Designing a nanobody against a bacterial DUF4288 domain-containing protein

Target sequence: MSWYAVKSLYHFGIKESGKNIYEERIVCFKAKSFDSAHAKALKEAEKYAKDCNFELHPEQSAYKQDGKKLRNGYEVWSVLYESDLDLEAFYNEHYLKYDYNPDS

Starting nanobody (VHH): QVQLQESGGGLVQAGGSLRLSCAKSGRTDSIQATGWFRQAPGKEREFVAAILWSDGISNYADSVKGRFTILRDKGMNTAYLQMNSLEPEDTAVYYCAASEHYKFLRSGFVFWGQGTQVTVSS

Predicted starting complex, target first:
Amino acid sequence: MSWYAVKSLYHFGIKESGKNIYEERIVCFKAKSFDSAHAKALKEAEKYAKDCNFELHPEQSAYKQDGKKLRNGYEVWSVLYESDLDLEAFYNEHYLKYDYNPDS
Amino acid sequence: QVQLQESGGGLVQAGGSLRLSCAKSGRTDSIQATGWFRQAPGKEREFVAAILWSDGISNYADSVKGRFTILRDKGMNTAYLQMNSLEPEDTAVYYCAASEHYKFLRSGFVFWGQGTQVTVSS
Repeated sequence: MSWYAVKSLYHFGIKESGKNIYEERIVCFKAKSFDSAHAKALKEAEKYAKDCNFELHPEQSAYKQDGKKLRNGYEVWSVLYESDLDLEAFYNEHYLKYDYNPDS
Repeated sequence: QVQLQESGGGLVQAGGSLRLSCAKSGRTDSIQATGWFRQAPGKEREFVAAILWSDGISNYADSVKGRFTILRDKGMNTAYLQMNSLEPEDTAVYYCAASEHYKFLRSGFVFWGQGTQVTVSS
């Protein structure tokens, strides 16, 4: 069995401005396969969403971890993106556009 | 350590409005969320709405969306539930609750008020 990180997306709530707030949430499961990890993650995600009154998006992303125990430098999550943008433009378009700021 | 006091309940005609208040006192610095729950006779307590104190993000049960608005006033340590277009099905005891978590997990709401009765007559 290996550790798997599984990412799910939730509608968290609404800002005073009316803008939607979304949560990407990554949870780890010990599992024997990607299919088993996805199944465990879906059950956990559905319980979490019900407990918080969040809407759960059905798509999941999973990452098989190589590590067995948390230590400094433990790789928790890794995902690849393909883009025509250079590094700075990719960062701005992909990460900063929807960045949450509680003070704005 | 944390005390919650509800007020503003009462009797109202269907289609009417009420505003509930929940004042928090005591060791409130750790409180991150306040929510409203309700319980009708013979039914389980259900989630109504909740708000985060720091940034005002709110979340609503589907049954009250568009009719109820949750608000907070940091200076007064008070959360409000503005209830519009009330229906007989909204009749319940309404409870204020608070959580130390930056989420709306039902299990995280461990501080509770005594409740205030809301009755909506047809």

The site spans the target's strand residues Phe12 to Lys15, Ile21, Glu23 and Arg25, a helix bearing Tyr48 to Cys52, and loop residues Glu16, Asn53, Phe54, Tyr100 and Pro102. The nanobody's CDR2 runs beside the strand, while CDR3 meets the helix and the target's Phe12. Both chains are numbered sequentially, without an antibody numbering scheme, and every substitution is in the binder. All structures and effects on binding are a prediction model's estimates, presumably reasonable but never measured. Each step is built on and compared with the best design so far, called the parent sequence.

1. D55G/S58D is predicted to weaken binding greatly. In the parent sequence, CDR2's Asp55 hydrogen-bonds to the target's Tyr100 and rests against its Pro102, while Ser58 pairs backbone to backbone with the target's Ile14. Glycine removes a side chain and aspartate adds a charge beside the strand, but the variant has no reliable placement to show which matters.

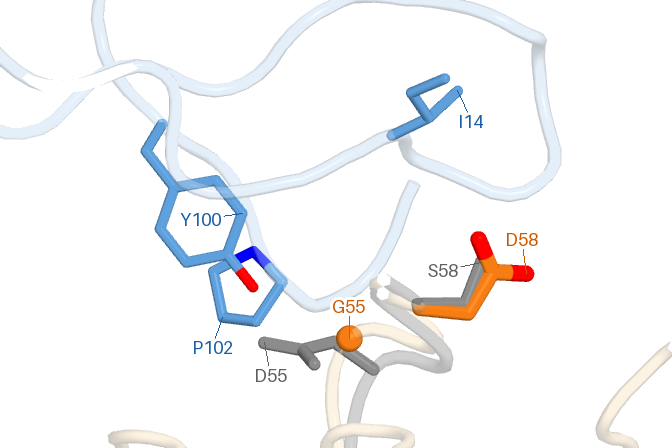
D55G/S58D near the target's Ile14, Tyr100 and Pro102, with old side chains gray, new ones orange and target residues blue. Throughout, dashed lines are the polar contacts of just the one model drawn; some don't hold up in repeat predictions, and the text doesn't count them.

2. D55G/S58D/Y102D also comes out far behind in the prediction. The binder's Tyr102, in CDR3, only grazes the target's Phe12 and Tyr100. Replacing this peripheral ring does not rescue the CDR2 pair, and the pose remains uncertain.

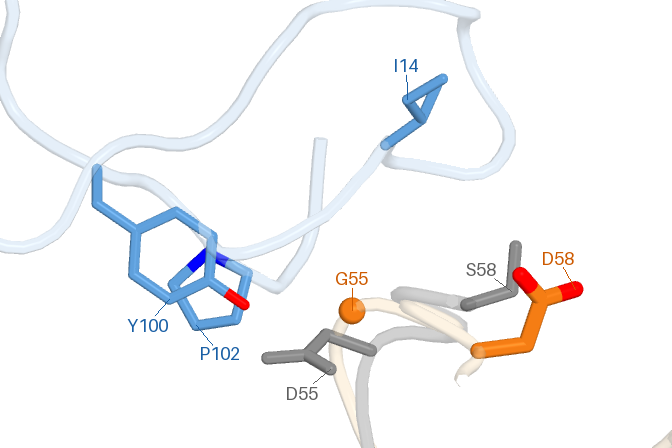
D55G/S58D with the target's Ile14, Tyr100 and Pro102.

3. D55G/N59Q is expected to be a weaker binder. Gly55 gives up the hydrogen bond to the target's Tyr100. CDR2's Asn59 bonds to the target's Phe12 backbone and to both backbone and side chain of Asn53. The longer Gln59 keeps the backbone bonds and reaches the target's Cys52 and Phe54, but loses the Asn53 side chain. The binder's Tyr60 also lets go of Asn53, suggesting that extra length disturbs a closely fitted network.

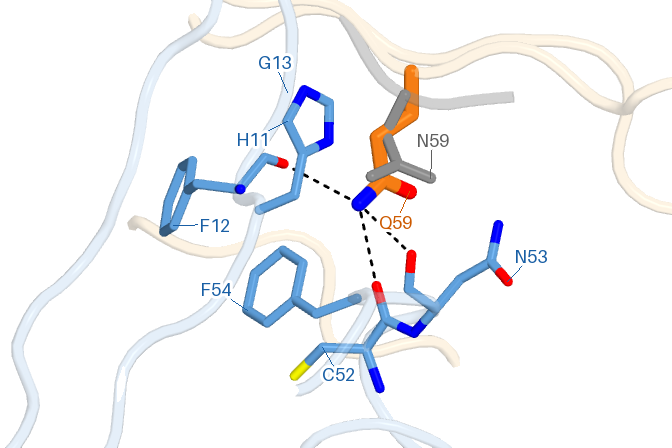
N59Q beside the target's Phe12, Cys52, Asn53 and Phe54.

4. With S58D/Y102F, the modelled interaction gets much weaker, and no dependable pose emerges. Phe102 merely removes a hydroxyl from a marginal binder residue, so suspicion falls on Asp58, next to the target's Ile14.

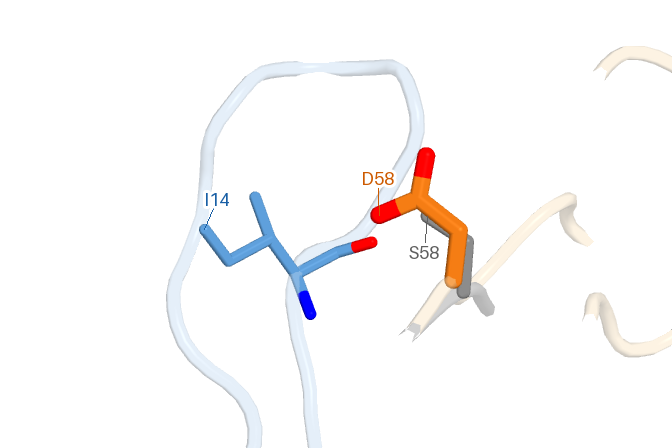
S58D next to the target's Ile14.

5. Y102D/L105F is predicted to strengthen binding. CDR3's Leu105 lies against the target's Tyr48 and Cys52, and Phe105 extends that contact to Asp51. Asp102 only brushes the target's Phe12, which the binder's Lys103 now leans against. A broader ring plausibly covers the helix better, although either substitution could be responsible. Both enter the parent sequence.

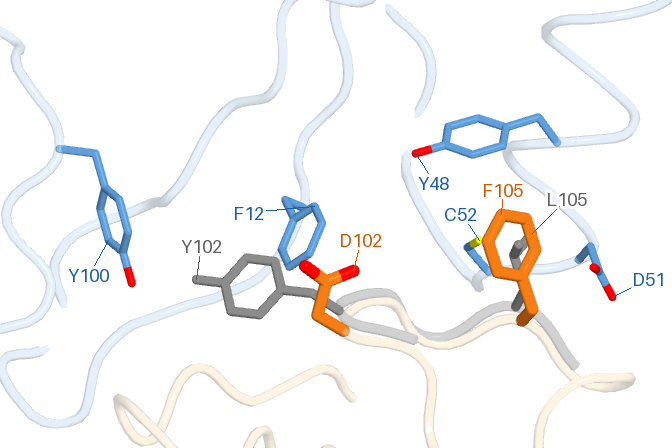
L105F/Y102D with the target's Phe12, Tyr48, Asp51, Cys52 and Tyr100.

6. D55G/S58D, on the new parent sequence, is predicted to diminish binding sharply. Gly55 loses its hold on the target's Tyr100 and Pro102, while Asp58 keeps the backbone bond to Ile14. Contacts alone hardly explain so large a drop. The target's Glu16 is nearby, so repulsion of Asp58 is one possibility.

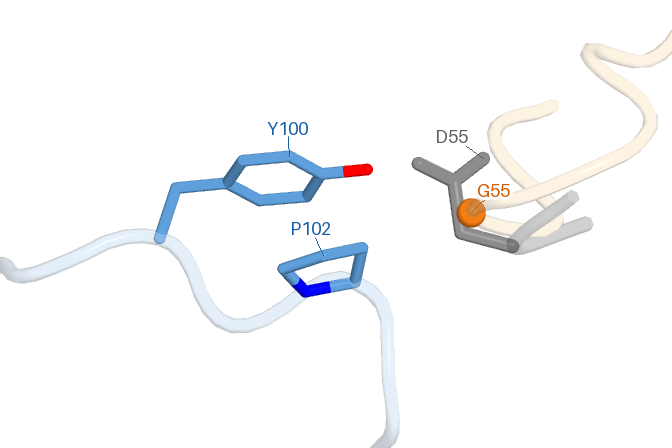
D55G near the target's Tyr100 and Pro102.

7. L52I/S58T/F104Y is expected to be a far weaker binder. In CDR2, Ile52 preserves the contact with the target's Phe12, and Thr58 the bond to Ile14. CDR3's Phe104, however, nestles among the target's Phe12, Cys52 and Phe54, whereas Tyr104 finds no lasting contact. The binder's Asn59 loses bonds to Phe12 and Asn53, despite new contacts nearby. This greasy recess may have no room for a hydroxyl.

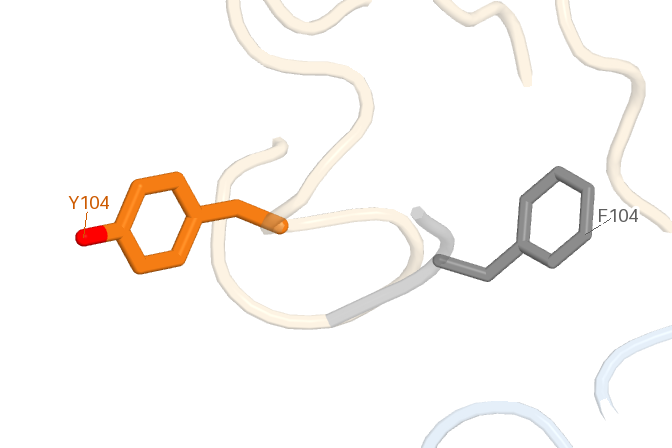
F104Y, with the earlier binder laid onto the new pose and no target residue near enough to draw.

8. S58V/N59Q falls far behind in the prediction, without a trustworthy pose. Valine puts a branch close to the backbone that pairs with the target's Ile14, and glutamine again lengthens the side chain serving its Phe12 and Asn53. Either could upset CDR2.

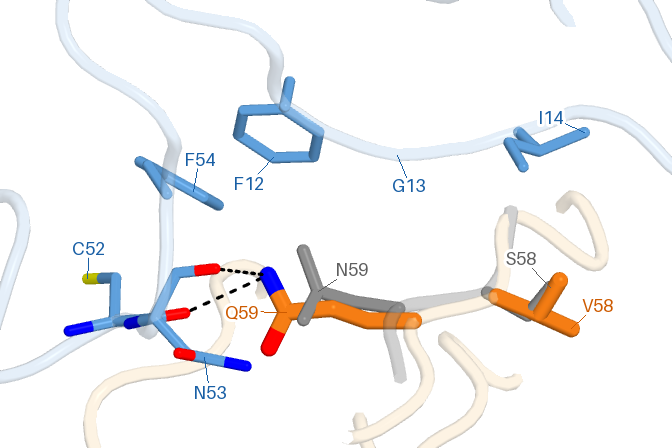
N59Q/S58V with the target's Phe12, Ile14, Cys52 and Asn53.

9. I57N/F104H is predicted to weaken binding severely. CDR2's Ile57 fits against the target's Phe12, Gly13, Ile21 and Tyr100, so it and Phe104 both cover largely nonpolar surface. Polar replacements probably suit these spots poorly, though the model cannot place the variant with confidence.

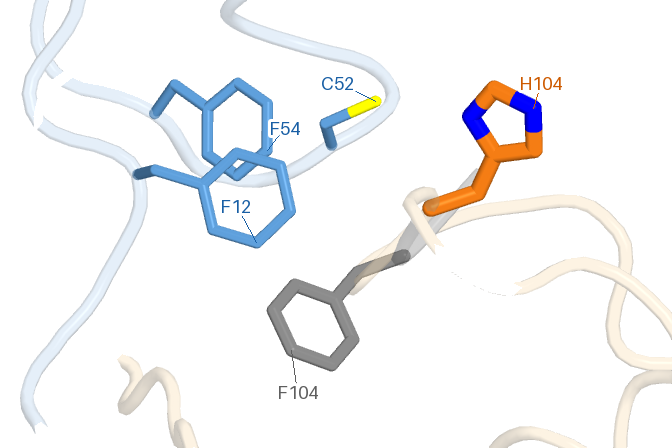
F104H laid onto the earlier pose, beside the target's Phe12, Cys52 and Phe54.

10. For I57M/R106H, the modelled interaction gets far weaker and the pose is unresolved. Methionine stays hydrophobic but trades isoleucine's compact branch for a flexible chain. Histidine shortens CDR3's Arg106, which lies along the target's Asp51 and bonds to it through the backbone, and largely removes a positive charge beside that acid. The effects cannot be separated.

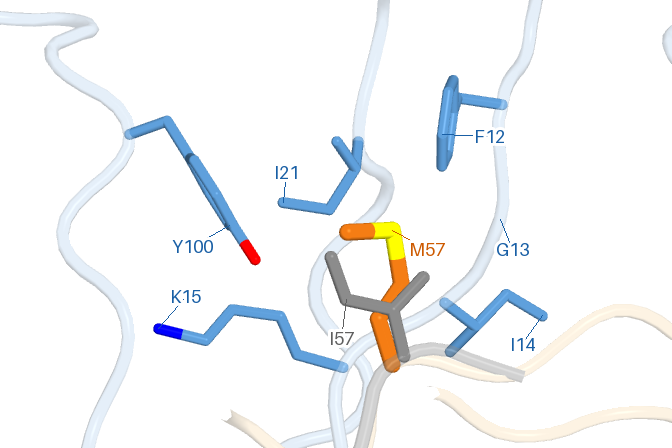
I57M among the target's Phe12, Gly13, Ile21 and Tyr100.

11. G56R/F104V is expected to bind much more weakly, with no convincing pose. Arginine adds bulk where CDR2's Gly56 skims the target's Ile14, Lys15 and Glu16. Valine is nonpolar, but probably too small to span the target's Phe12, Cys52 and Phe54.

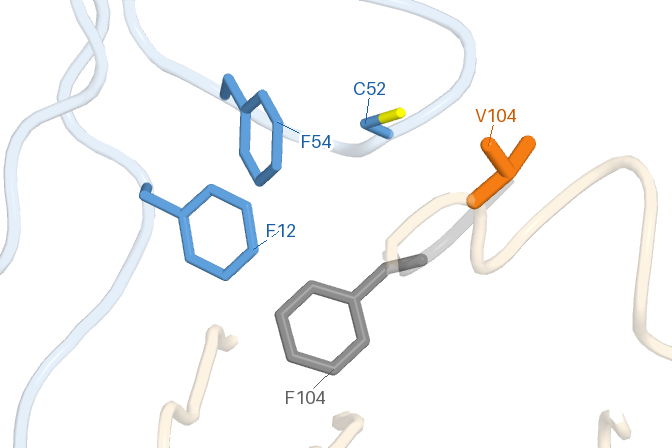
F104V laid onto the earlier pose, facing the target's Phe12, Cys52 and Phe54.

12. D55H/K103H leaves predicted binding about the same. His55 swaps the bond to the target's Tyr100 for one to the Pro102 backbone. His103 loses lysine's salt bridge to the target's Glu23, but also its unfavorable closeness to Arg25. It keeps the Tyr48 hydrogen bond and adds contact with Cys52 and Phe54, while the binder's Phe105 leaves Asp51. Gains and losses seem to cancel, and the parent sequence stays.

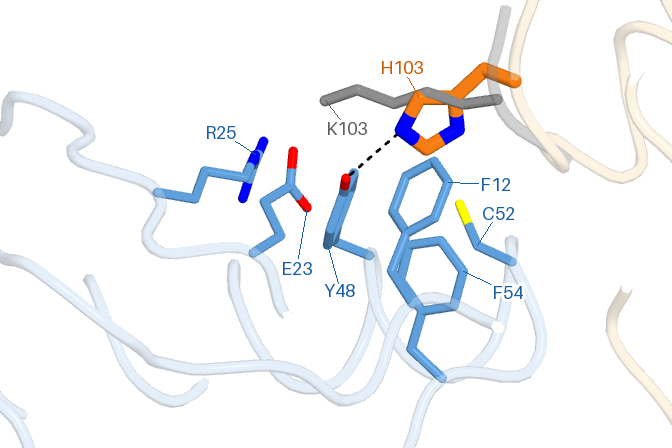
K103H with the target's Phe12, Glu23, Arg25, Tyr48, Cys52 and Phe54.

13. G56D/F104P/F105L is predicted to diminish binding greatly, and its placement is unreliable. It removes both CDR3 rings that cover the target's Phe12 and helix, and proline also constrains the loop's backbone. Asp56 may add repulsion from the target's Glu16.

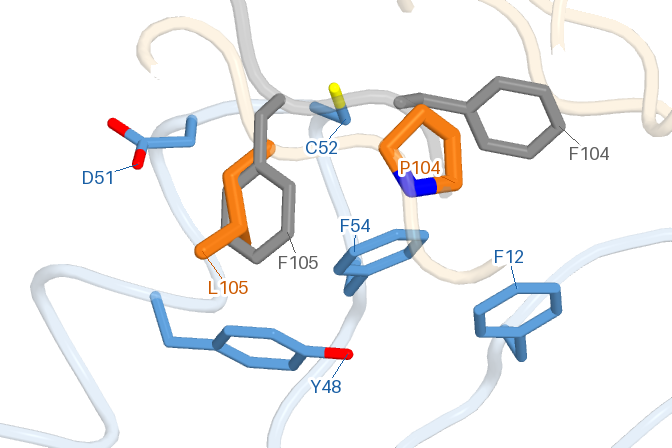
F105L/F104P with the target's Phe12, Tyr48, Asp51, Cys52 and Phe54.

14. I57Q/S58W/F104M comes out far behind in the prediction, lacking a settled pose. Glutamine makes binder position 57 polar, tryptophan adds great bulk beside the target's Ile14, and methionine removes the ring facing its Phe12 and Phe54. Any of these could spoil the fit.

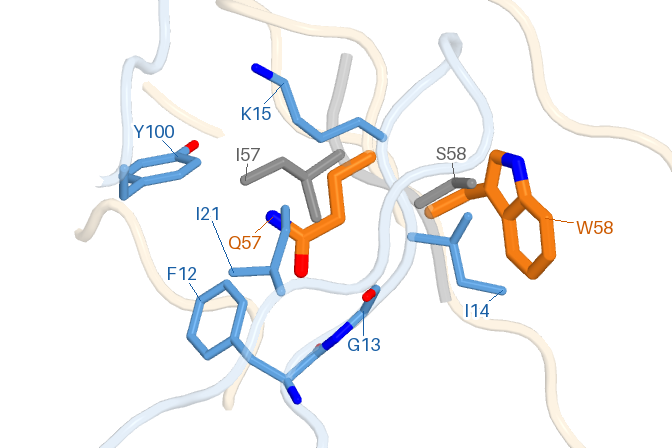
I57Q/S58W near the target's Phe12, Ile14, Ile21 and Tyr100.

15. S58I/K103W is expected to be a much weaker binder, with no credible pose. Isoleucine, like threonine and valine before it, branches close to the CDR2 backbone. Tryptophan gives up Lys103's salt bridge to the target's Glu23 and may crowd its Tyr48. Since His103 does without that bridge, size or the change at 58 seems the likelier problem.

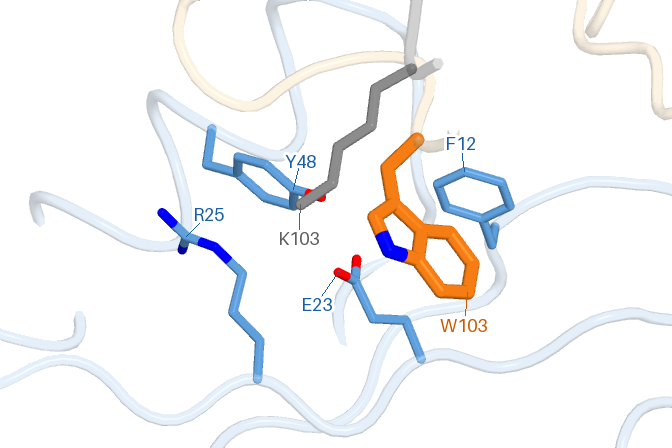
K103W with the target's Phe12, Glu23, Arg25 and Tyr48.

16. G56I/N59G is predicted to weaken binding sharply. Ile56 gains contact with the target's Glu16, but Gly59 forfeits the hydrogen bonds to its Phe12 and Asn53. The binder's Phe104 also slips off Phe12, and Asp55 off Pro102, suggesting that Asn59 helps hold both loops in position.

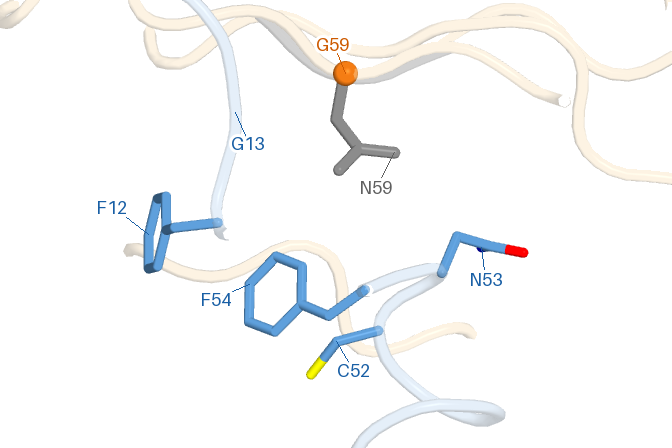
N59G beside the target's Phe12, Cys52, Asn53 and Phe54.

17. D55G/H101R/R106K is predicted to boost binding, and becomes the parent sequence. Gly55 only skims the target's Tyr100 and Pro102. CDR3's Arg101, like the histidine before it, makes no persistent contact, and Lys106 keeps the backbone pairing and packing with the target's Asp51. The contacts do not explain the gain. Still, Gly55 is evidently tolerable here, which points toward Asp58 and Gln59 as the liabilities in its earlier combinations.

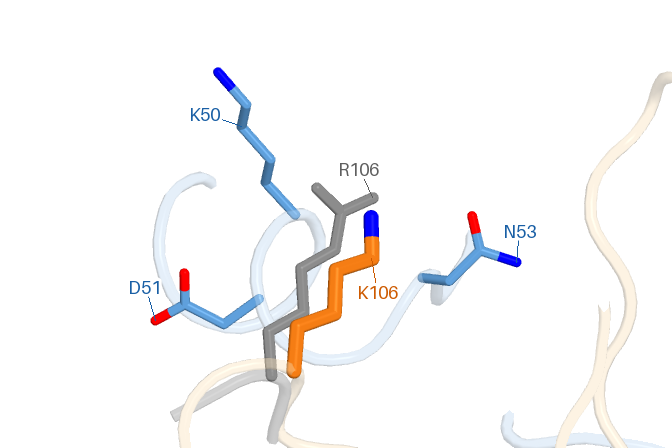
R106K with the target's Lys50, Asp51 and Asn53.

18. With L52I/N59H, the modelled interaction gets much weaker and no firm pose is found. Isoleucine reshapes the side chain touching the target's Phe12, and histidine puts a ring where Asn59's small amide bonds to Phe12 and Asn53. Disruption of that network is plausible, though Ile52 may contribute.

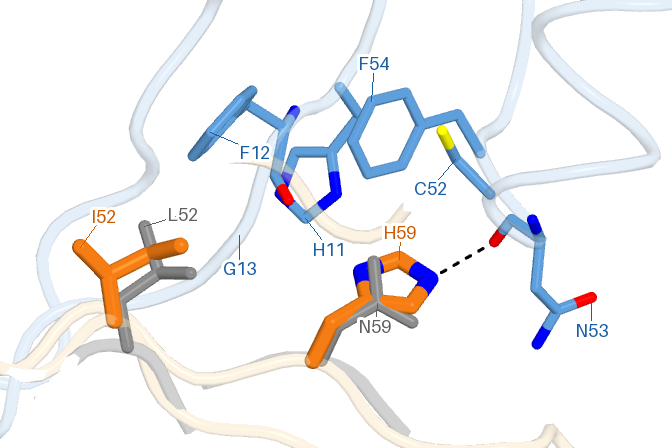
N59H/L52I with the target's Phe12, Cys52, Asn53 and Phe54.

19. S54V/S58L comes out ahead in the prediction, and both substitutions are kept. CDR2's Val54 only lightly touches the target's Tyr100 and Pro102. Leu58 loses serine's side-chain bond to the target's Ile14, but retains the backbone pairing and lies against Glu16. The binder's Gly56 gains a backbone bond to Glu16, and Asn59 one to Cys52. Leucine, uncharged and branched farther from the backbone, may help CDR2 settle along the strand, though Val54 could share the credit.

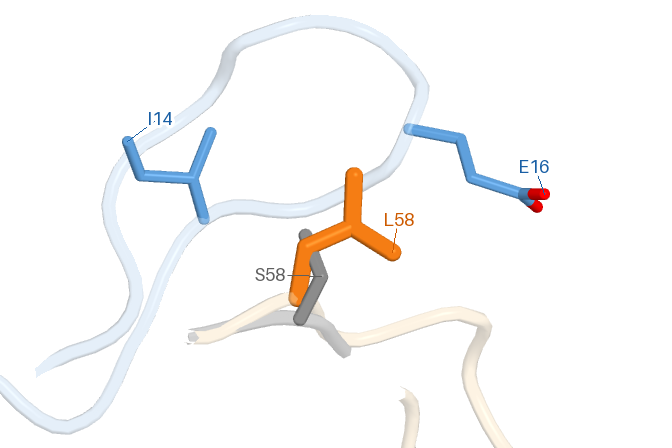
S58L beside the target's Ile14 and Glu16.

The best design carries S54V/D55G/S58L/H101R/Y102D/L105F/R106K. It has a confidently modelled interface and is expected to be a far stronger binder than the starting nanobody.

Final sequence: QVQLQESGGGLVQAGGSLRLSCAKSGRTDSIQATGWFRQAPGKEREFVAAILWVGGILNYADSVKGRFTILRDKGMNTAYLQMNSLEPEDTAVYYCAASERDKFFKSGFVFWGQGTQVTVSS

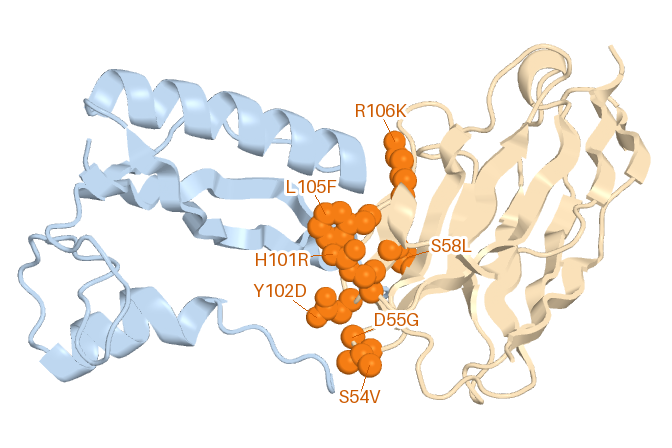
The final complex, with the target pale blue, the binder pale orange and side chains that differ from the start as orange spheres.

The predictions favor a hydrophobic center built around the target's Phe12, using the binder's Leu52, Ile57 and Phe104. Asn59 supplies a short amide that bonds to the target's Phe12, Cys52 and Asn53, supported at Asn53 by framework residues Phe47 and Tyr60. Every variant replacing binder residue 52, 57, 59 or 104 falls behind, though always alongside other substitutions.

Along the target's strand, the model favors backbone pairing, Leu58 with Ile14 and Gly56 with Glu16. In the final complex, the binder's Gly55 also bonds to the target's Pro102 backbone, and framework Arg72 forms a salt bridge with Glu16. At the helix, the favored binder residues are an aromatic Phe105 over Tyr48 and Cys52, a positive Lys106 beside Asp51, and lysine or perhaps histidine at 103 to hydrogen-bond with Tyr48. Binder positions 54, 55, 101 and 102 appear more forgiving.

The predictions argue most consistently against aspartate at 58, polar or smaller replacements for Phe104, and resizing Asn59. More tentatively, they disfavor any side chain at 56, tryptophan at 58 or 103, and branching next to the backbone at 58.